Target, a DUF2007 domain-containing protein from Flavobacteriales: MFKILARFNTVIEADIIKLLLESEGIESTVLDENLSYTIGSTFSQGIRLQVKDEDYEKALKIYRKSQDFHDNDLDC

Starting antibody Fv: VH: QVQLVESGAEVKKPGSSVKVSCKASGGSSRNNAISWVRQAPGQGPEWMGGIDLTFGAAKYAPKFQGRVTITADDFAGTVYMELSSLRSEDTAMYYCAKPLAGYTNGVLRVWGKGTTVTVSS VL: QSVLTQPPSVSAAPGQKVTISCSGSSSNIGGNLVSWYQQLPGTAPKLLIYDNDERPSGIPDRFSGSKSGTSATLGITGLQTGDEADYYCGTDGDSGSGNLVFGGGTKLTVL

Co-folded model of the target and the binder:
């Protein structure tokens, strides 16, 4: 079973995180299917990176640290 | 510092709709997403849904699917939450909040001050 | 009823330690990261702990979090009268769904 870890605008961004996860021993897959439907709309799902369920918590922590999420998302 | 401000308090009649706005100000945020959470008096918070403007997707909690619509106006820099078919149990404080990060997490780092919606006859 | 179960209240004296529990299931806490929020009277919730045990900038280390199985725990040491608040746990409500769910809250009284 797999979970979506994150979405990206480009494959390059996803591949950077995939390599980071690989260095931590976590396998991941880049998904490039772009369309989904909701009621009354069509939207892009973006470039998605998925991991196995058992790796999800560790992978998400690694991803958040790599994005400098503490105060940097909230500061200039 | 990023700050979130909801539109002013509203008093509504049952059966009507309410549309609350949320505007971000100060600093910049690389996370382009907004969630909506409500809190009835004496109750815990309740996630209603959110929107990720980067991918143009809105997602709704099952309880609110069909009654809530979350949209954005990029020119105004504003996100809207509209709740239809109002009932007295919709009386609550309504918050917008920015998630910390990650596609599938709901960690809410920045919260607005909240706005009251009162539904009464 | 809240998907996540918390004790309705806890109390302790200033300087003491308290823990607040949050019980869920394999589909929420068991498979997802847990966050904790502090809500002082008359204010919006404030993020206190995320990712089970991480503190955002500005949160003192006397606040701690942990998770085991389908349960999470918030720990507060060196209690101060200013810690008197409602505390809520939160997590993804369904594995991979992205729907955030919260506990019903715990009122902490510092006596």
């Amino acid at each position: 079973m797999f979970k979506i870890l994150a979405r990206f605008n480009t494959v390059i961004e996803a591949d950077i995180i995939k390599l980071l996860l690989e260095s931590e021993g976590i396998e991941s897959t880049v998904l490039d299917e772009n369309l989904s439907y909701t009621i009354g709309s069509t939207f892009s799902q973006g470039i998605r990176l998925q991991v196995k369920d058992e790796d999800y918590e560790k992978a998400l922590k690694i991803y958040r640290k790599s994005q400098d999420f503490h105060d940097n998302d909230l500061d200039c | 510092q990023v700050q979130l401000v909801e539109s002013g308090a509203e008093v509504k009649k049952p059966g009507s709709s309410v549309k609350v706005s949320c505007k971000a100000s100060g600093g910049s945020s690389r996370n382009n997403a907004i969630s909506w959470v409500r809190q009835a008096p004496g109750q815990g918070p309740e996630w209603m849904g959110g929107i990720d403007l980067t991918f143009g997707a809105a997602k709704y909690a099952p309880k609110f699917q069909g009654r809530v619509t979350i949209t954005a106006d990029d020119f105004a820099g504003t996100v809207y939450m509209e709740l239809s078919s109002l009932r007295s149990e919709d009386t609550a404080m309504y918050y917008c909040a920015k998630p910390l990060a990650g596609y599938t997490n709901g960690v809410l780092r920045v919260w607005g001050k909240g706005t009251t919606v009162t539904v009464s006859s | 009823q809240s998907v996540l179960t918390q004790p309705p209240s806890v109390s302790a004296a200033p300087g003491q330690k308290v823990t607040i529990s949050c019980s869920g299931s394999s589909s929420n806490i068991g498979g997802n990261l847990v966050s904790w929020y502090q809500q002082l009277p008359g204010t919006a919730p404030k993020l206190l702990i995320y990712d089970n045990d991480e503190r955002p900038s500005g949160i003192p280390d006397r606040f701690s979090g942990s998770k085991s199985g389908t349960s999470a725990t918030l720990g507060i040491t060196g209690l101060q009268t200013g810690d008197e608040a409602d505390y809520y746990c939160g997590t993804d409500g369904d594995s991979g769904s992205g729907n955030l769910v919260f506990g019903g809250g715990t009122k902490l009284t510092v006596l």

Binder residues are marked HC (heavy chain) or LC (light chain) and numbered sequentially along each chain; unmarked residues belong to the target. The light chain initially faces a charged helix bearing Glu57, Leu60, Lys61, Arg64 and Lys65. CDR-H3 also meets Arg64, while CDR-H2 rests on Arg7 in a strand and Gly46 in a loop.

Nothing here is measured: all structures and binding effects are computed. Each variant is built on the incumbent, the best design so far, and compared with it.

## Variant 1

HC R30G + LC L33Q + LC D51N alters the helix contacts. LC Leu33 lies against Glu57, Leu60 and Lys61. LC Asp51 packs against Lys61 and Arg64, with a backbone hydrogen bond to the former and a salt bridge to the latter. HC Arg30 has no lasting contact.

With these replacements, the target is predicted to find the binder a far looser partner. No reliable pose emerges; losing a hydrophobic contact and a charge together may be responsible.

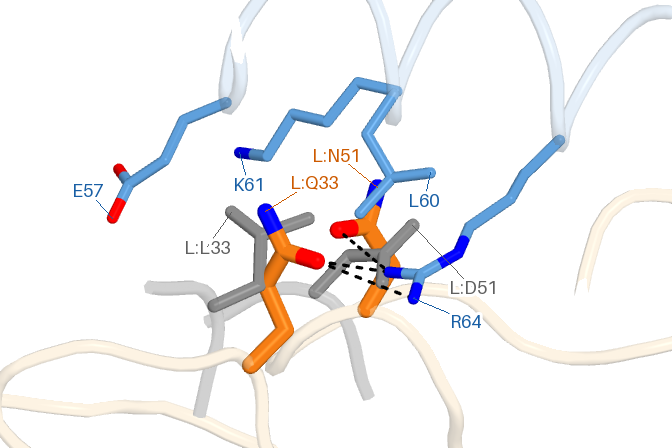
LC L33Q and LC D51N beside Glu57, Leu60, Lys61 and Arg64, with old side chains gray, new ones orange and target residues blue. These views use one predicted model apiece and draw its polar contacts as dashes; only those that persist from model to model count as bonds in the text.

## Variant 2

In HC G56K + LC G31S + LC R55M, HC Gly56 grazes Phe43, LC Gly31 grazes Glu57, and LC Arg55 has no steady partner.

The mutant is expected to bind less avidly than the incumbent. Its placement is uncertain, and these faint contacts do not explain the loss.

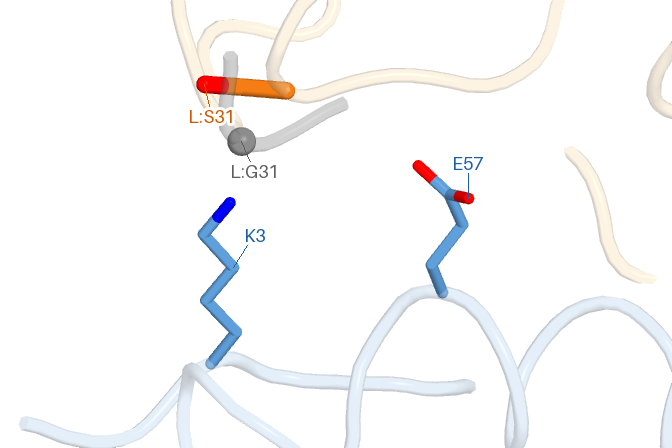
LC G31S near Lys3 and Glu57.

## Variant 3

HC T54V + LC Y50S replaces a CDR-H2 threonine that brushes Asn9 and a framework tyrosine with no steady contact.

Following these replacements, predicted binding is about unchanged. The pose shifts, but HC Val54, similar in shape to threonine, still brushes Asn9, and LC Ser50 stays unengaged.

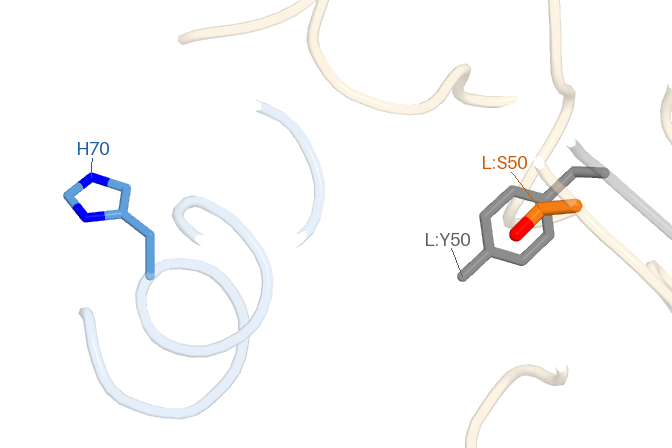
LC Y50S near His70.

## Variant 4

LC Y50P + LC D51P replaces that same tyrosine and the aspartate holding Lys61 and Arg64.

According to the model, binding decreases sharply, with no dependable pose. Consecutive prolines restrict the backbone and may distort the start of CDR-L2.

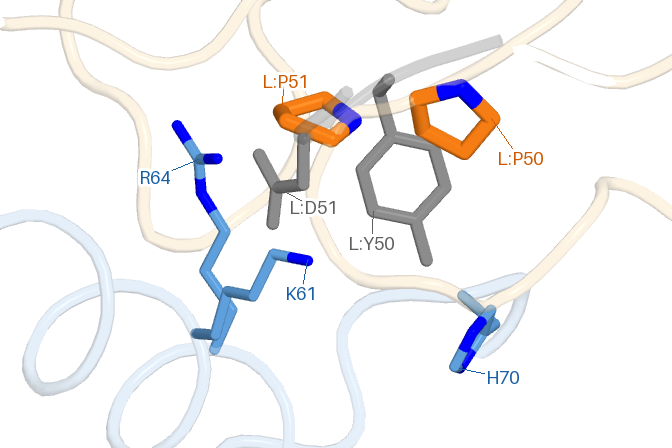
LC D51P and LC Y50P, laid onto the earlier pose, with Lys61, Arg64 and His70.

## Variant 5

HC V107W + LC D51E enlarges neighbors of Arg64: HC Val107 packs against it and LC Asp51 pairs with its charge.

If tested, this variant is expected to fall far behind the incumbent. It has no convincing pose; enlarging both together might crowd Arg64.

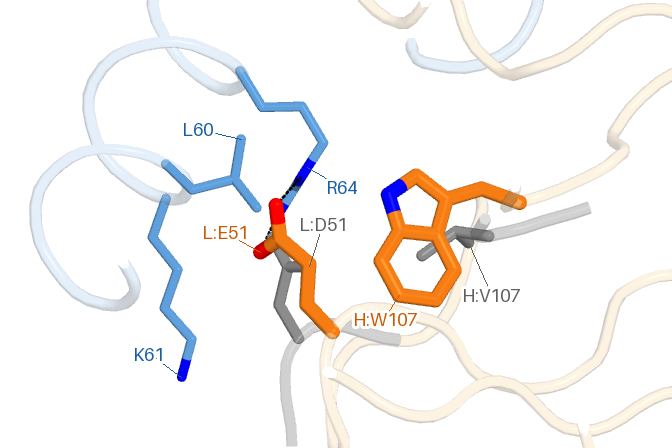
LC D51E and HC V107W beside Leu60, Lys61 and Arg64.

## Variant 6

In HC A101E + HC R109S + LC S95W, the old residues lightly touch Arg64, Asp71 and Lys3, respectively.

All told, predicted binding is much weaker. No pose is reliable, so added bulk and altered charge cannot be separated as causes.

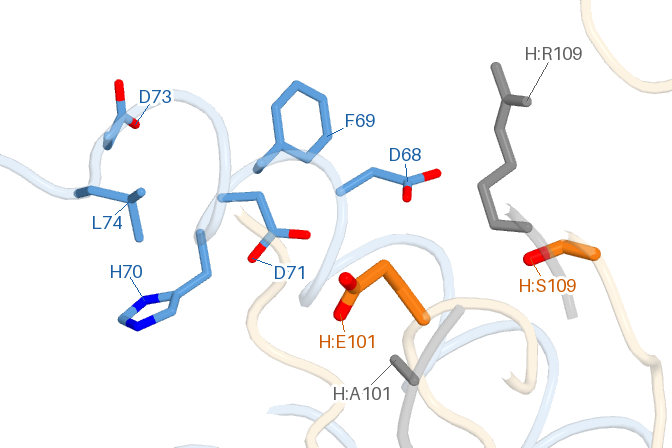
HC A101E and HC R109S near Asp68, Phe69, His70, Asp71, Asp73 and Leu74.

## Variant 7

HC G106D + LC S57T + LC N99Y changes positions in CDR-H3, CDR-L2 and CDR-L3 that lack steady contacts.

The target should find this binder a tighter partner, the model predicts, and it becomes the incumbent. In a shifted pose, HC Asp106 forms a salt bridge with Arg64 and LC Thr57 hydrogen-bonds to Asp71; LC Tyr99 stays unengaged. HC Tyr103 now packs against Arg64 and Phe69, and LC Asn52 hydrogen-bonds to Glu57, though LC Asp51 loses its packing on Lys61. The added charge pairing plausibly helps, but no replacement is isolated.

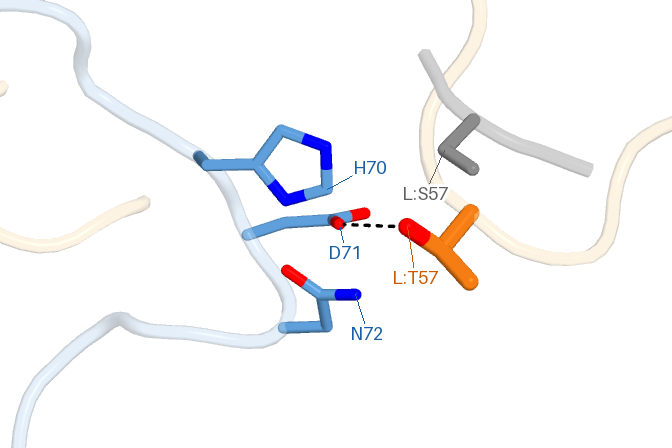
LC S57T near His70, Asp71 and Asn72.

## Variant 8

HC R109D + LC N32H replaces an arginine skimming Asp71 and an asparagine skimming Lys3, Tyr56 and Glu57.

The mutant is expected to bind far less avidly. No trustworthy pose results. Repulsion between HC Asp109 and Asp71 is one possible cause.

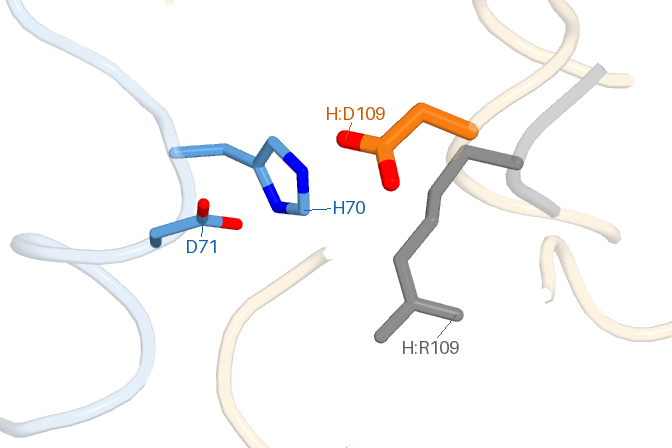
HC R109D near His70 and Asp71.

## Variant 9

In LC G30L + LC D51Y, the glycine grazes Glu57, while the aspartate bonds with Lys61 and Arg64.

After this change, the modelled complex shows impaired binding. LC Leu30 finds no partner, and LC Tyr51 packs against Lys61, Arg64 and Lys65 without the former bonds. The pose shifts, adding some contacts but costing HC Phe55 its packing on Arg7, Phe8 and Gln45. A bulky ring at the helix may disturb the fit elsewhere.

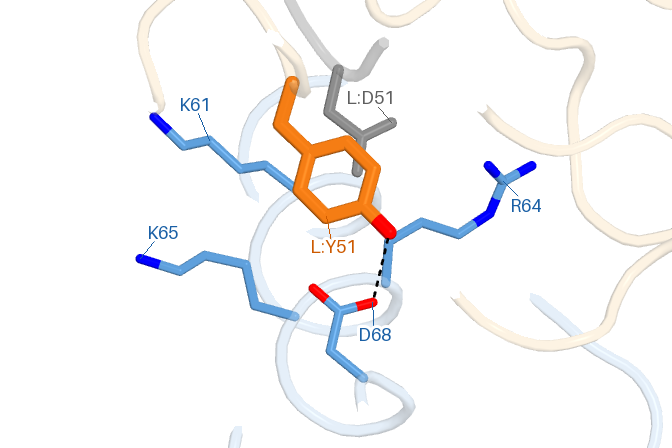
LC D51Y beside Lys61, Arg64, Lys65 and Asp68.

## Variant 10

HC F55N + LC D53E replaces the ring covering Arg7, Phe8, Gln45 and Gly46, and an aspartate paired with Lys61.

The model indicates decreased binding and settles on no clear pose. A small polar amide probably cannot supply the ring's broad packing surface.

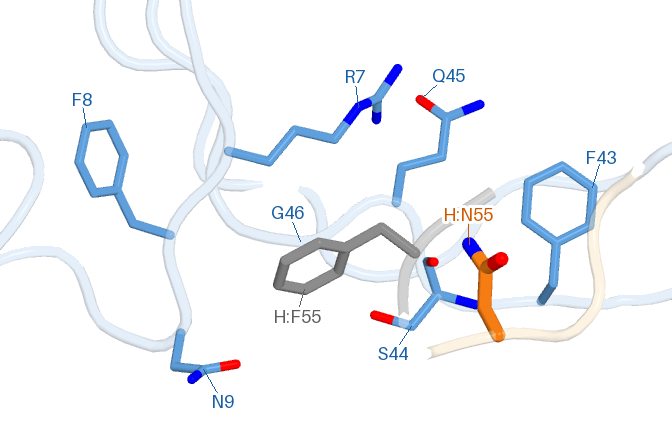
HC F55N, laid onto the earlier pose, with Arg7, Phe8, Asn9 and Phe43 through Gly46.

## Variant 11

HC S29Y + HC F55L replaces an unengaged serine and the same ring.

In a test, this variant is predicted to trail the incumbent. HC Tyr29 finds no partner, HC Leu55 packs only against Arg7, and the shifted pose loses the bond from LC Asn52 to Glu57. Hydrophobicity alone seems insufficient at HC 55.

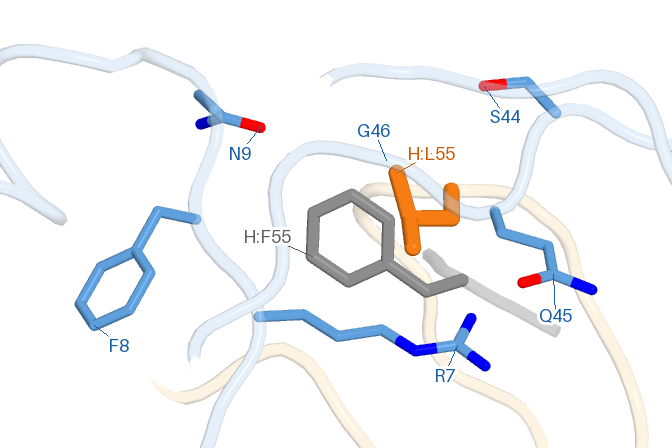
HC F55L near Arg7, Phe8, Asn9, Ser44, Gln45 and Gly46.

## Variant 12

HC N31H + HC F55D + LC L33F replaces an unengaged asparagine, the ring on Arg7, and the leucine against Glu57, Leu60 and Lys61.

Overall, the variant is predicted to bind more weakly. In a different pose, HC Asp55 forms a salt bridge with Arg7, LC Phe33 keeps the leucine's partners, and HC His31 has none. Charge pairing apparently does not make up for the lost ring, although other replacements again accompany it.

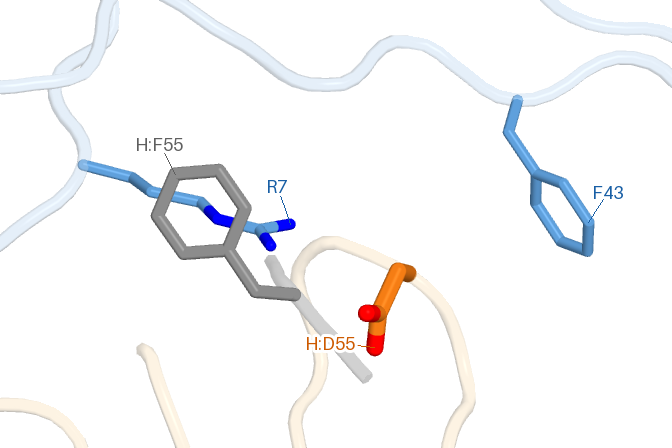
HC F55D with Arg7 and Phe43, the old binder laid onto the new pose.

## Variant 13

In HC G102F + LC D51G, the glycine brushes Phe69 and the aspartate holds Lys61 and Arg64.

The target is expected to find this an essentially unchanged partner. HC Phe102 makes no steady contact; LC Gly51 keeps the backbone hydrogen bond but has no salt bridge. As the pose shifts, HC Tyr103 moves from Arg64 and Phe69 to Ile4 and Arg7, and HC Leu100 packs against Arg64. These contacts, with HC Asp106 available to Arg64, may compensate.

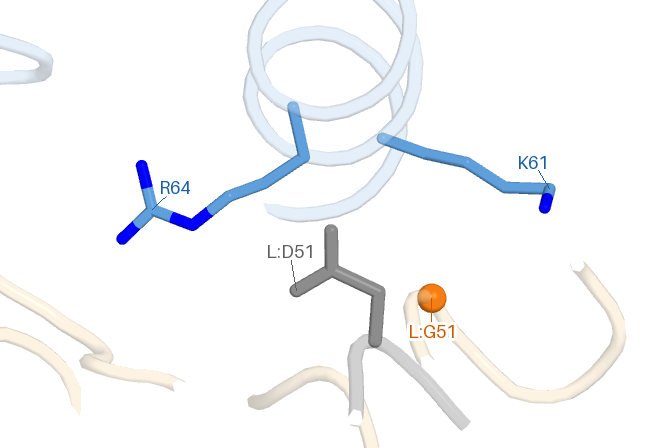
LC D51G beside Lys61 and Arg64.

## Variant 14

LC D51E + LC S95A lengthens the acid paired with Arg64 and replaces a serine that packs against Lys3 and makes a backbone hydrogen bond with it.

This mutant is predicted to bind far less avidly. No credible pose appears. The longer acid may fit this arrangement poorly, or the Lys3 contact may suffer.

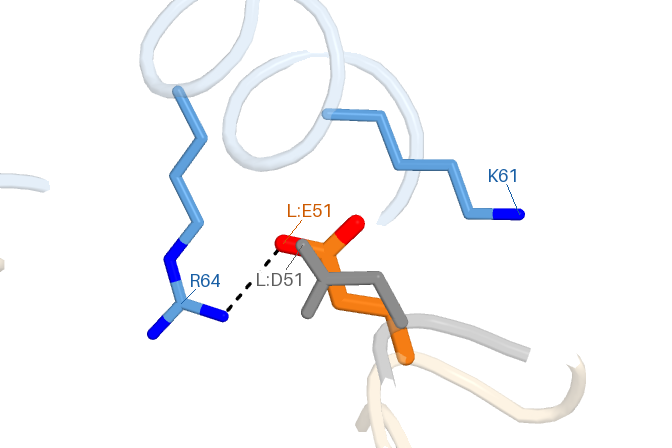
LC D51E near Lys61 and Arg64.

## Variant 15

In HC A57I + HC A101G, HC Ala57 packs against Phe43 and HC Ala101 grazes Phe69.

Following these replacements, the complex shows improved predicted binding, making this the incumbent. HC Ile57 brushes Arg7, Ser44 and Gln45, and HC Gly101 makes a backbone hydrogen bond to Arg64. In the shifted pose, HC Leu100 packs against Arg64, while HC Tyr103 leaves it for Ile4 and a backbone-to-backbone hydrogen bond with Leu5. HC Phe55 loses Phe8 and Gln45. Glycine's flexibility may let CDR-H3 reach both helix and strand.

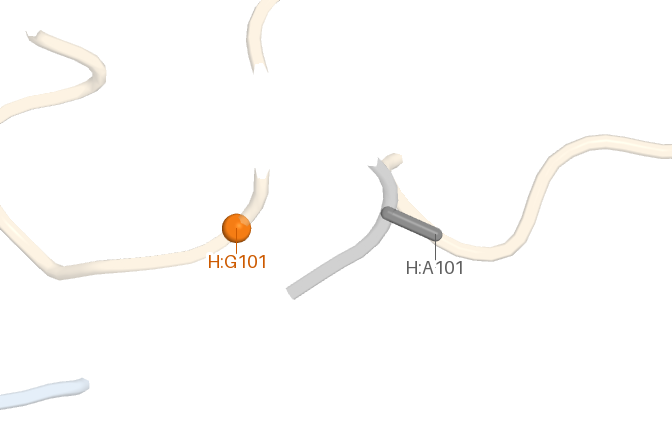
HC A101G, the old binder laid onto the new pose, with no target residue close enough to draw.

## Variant 16

HC S29D + HC L100M + HC G101L replaces a serine grazing Cys76, the leucine on Arg64, and the glycine bonded to Arg64.

According to the model, binding drops steeply. HC Asp29 is unengaged, HC Met100 brushes Phe69, and HC Leu101 packs against Phe69. The pose shifts, and HC Tyr103 returns to Arg64, abandoning Ile4, Leu5 and Ala6. This near reversal suggests that CDR-H3's backbone bonds matter.

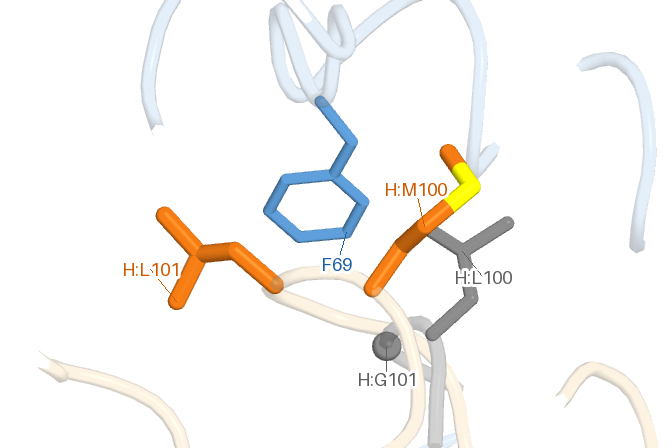
HC G101L and HC L100M near Phe69, the old binder laid onto the new pose.

## Variant 17

In LC D51E + LC S95N, the aspartate packs against and bonds with Lys61 and Arg64, while the serine now only grazes Lys3.

If tested, this variant is expected to come out ahead, and it becomes the incumbent. LC Glu51 keeps the Arg64 salt bridge and Lys61 packing, without the backbone bond; LC Asn95 grazes Lys3. HC Tyr103 loses Ala6 and Arg48, and LC Asp53 loses its Lys61 salt bridge. The contacts do not explain the gain. Since LC D51E also appears in much poorer variants, its value probably depends on context.

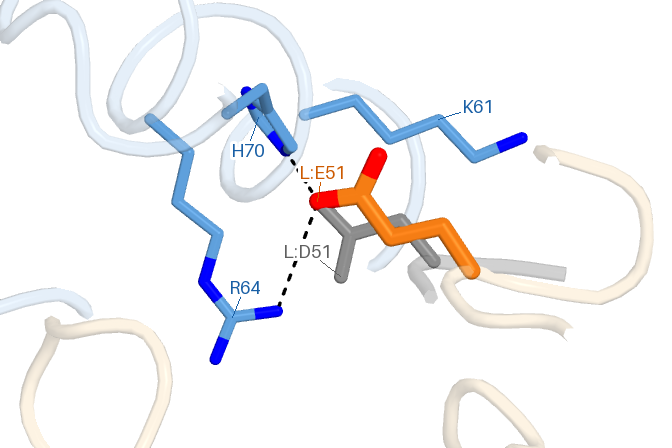
LC D51E near Lys61, Arg64 and His70.

## What the target wants

The best design overall carries HC A57I + A101G + G106D and LC D51E + S57T + S95N + N99Y. It is predicted to bind far better than the start, with a confidently modelled interface.

Final sequence: VH: QVQLVESGAEVKKPGSSVKVSCKASGGSSRNNAISWVRQAPGQGPEWMGGIDLTFGIAKYAPKFQGRVTITADDFAGTVYMELSSLRSEDTAMYYCAKPLGGYTNDVLRVWGKGTTVTVSS VL: QSVLTQPPSVSAAPGQKVTISCSGSSSNIGGNLVSWYQQLPGTAPKLLIYENDERPTGIPDRFSGSKSGTSATLGITGLQTGDEADYYCGTDGDNGSGYLVFGGGTKLTVL

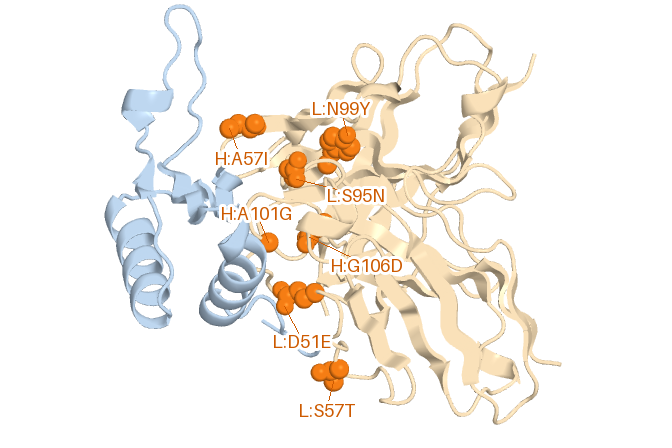
The final complex, target pale blue and binder pale orange, with side chains that differ from the start as orange spheres.

At the helix, the predictions favor acids at HC 106 and LC 51 around Arg64, though the latter is dispensable in one variant. Leucines at HC 100 and LC 33 supply packing, and LC Asn52 and LC Lys67 give Glu57 polar and positive partners.

At the strand, they favor an aromatic ring at HC 55, joined on Arg7 by hydrophobic HC Ile57 and acidic HC Asp52. A flexible glycine at HC 101 bonds to Arg64 and appears to let HC Tyr103 pair with Leu5's backbone.

The predictions disfavor larger residues at HC 101, prolines opening CDR-L2, tyrosine at LC 51, and losing HC Phe55 or HC Arg109. Because every variant combines replacements, these preferences remain inferences.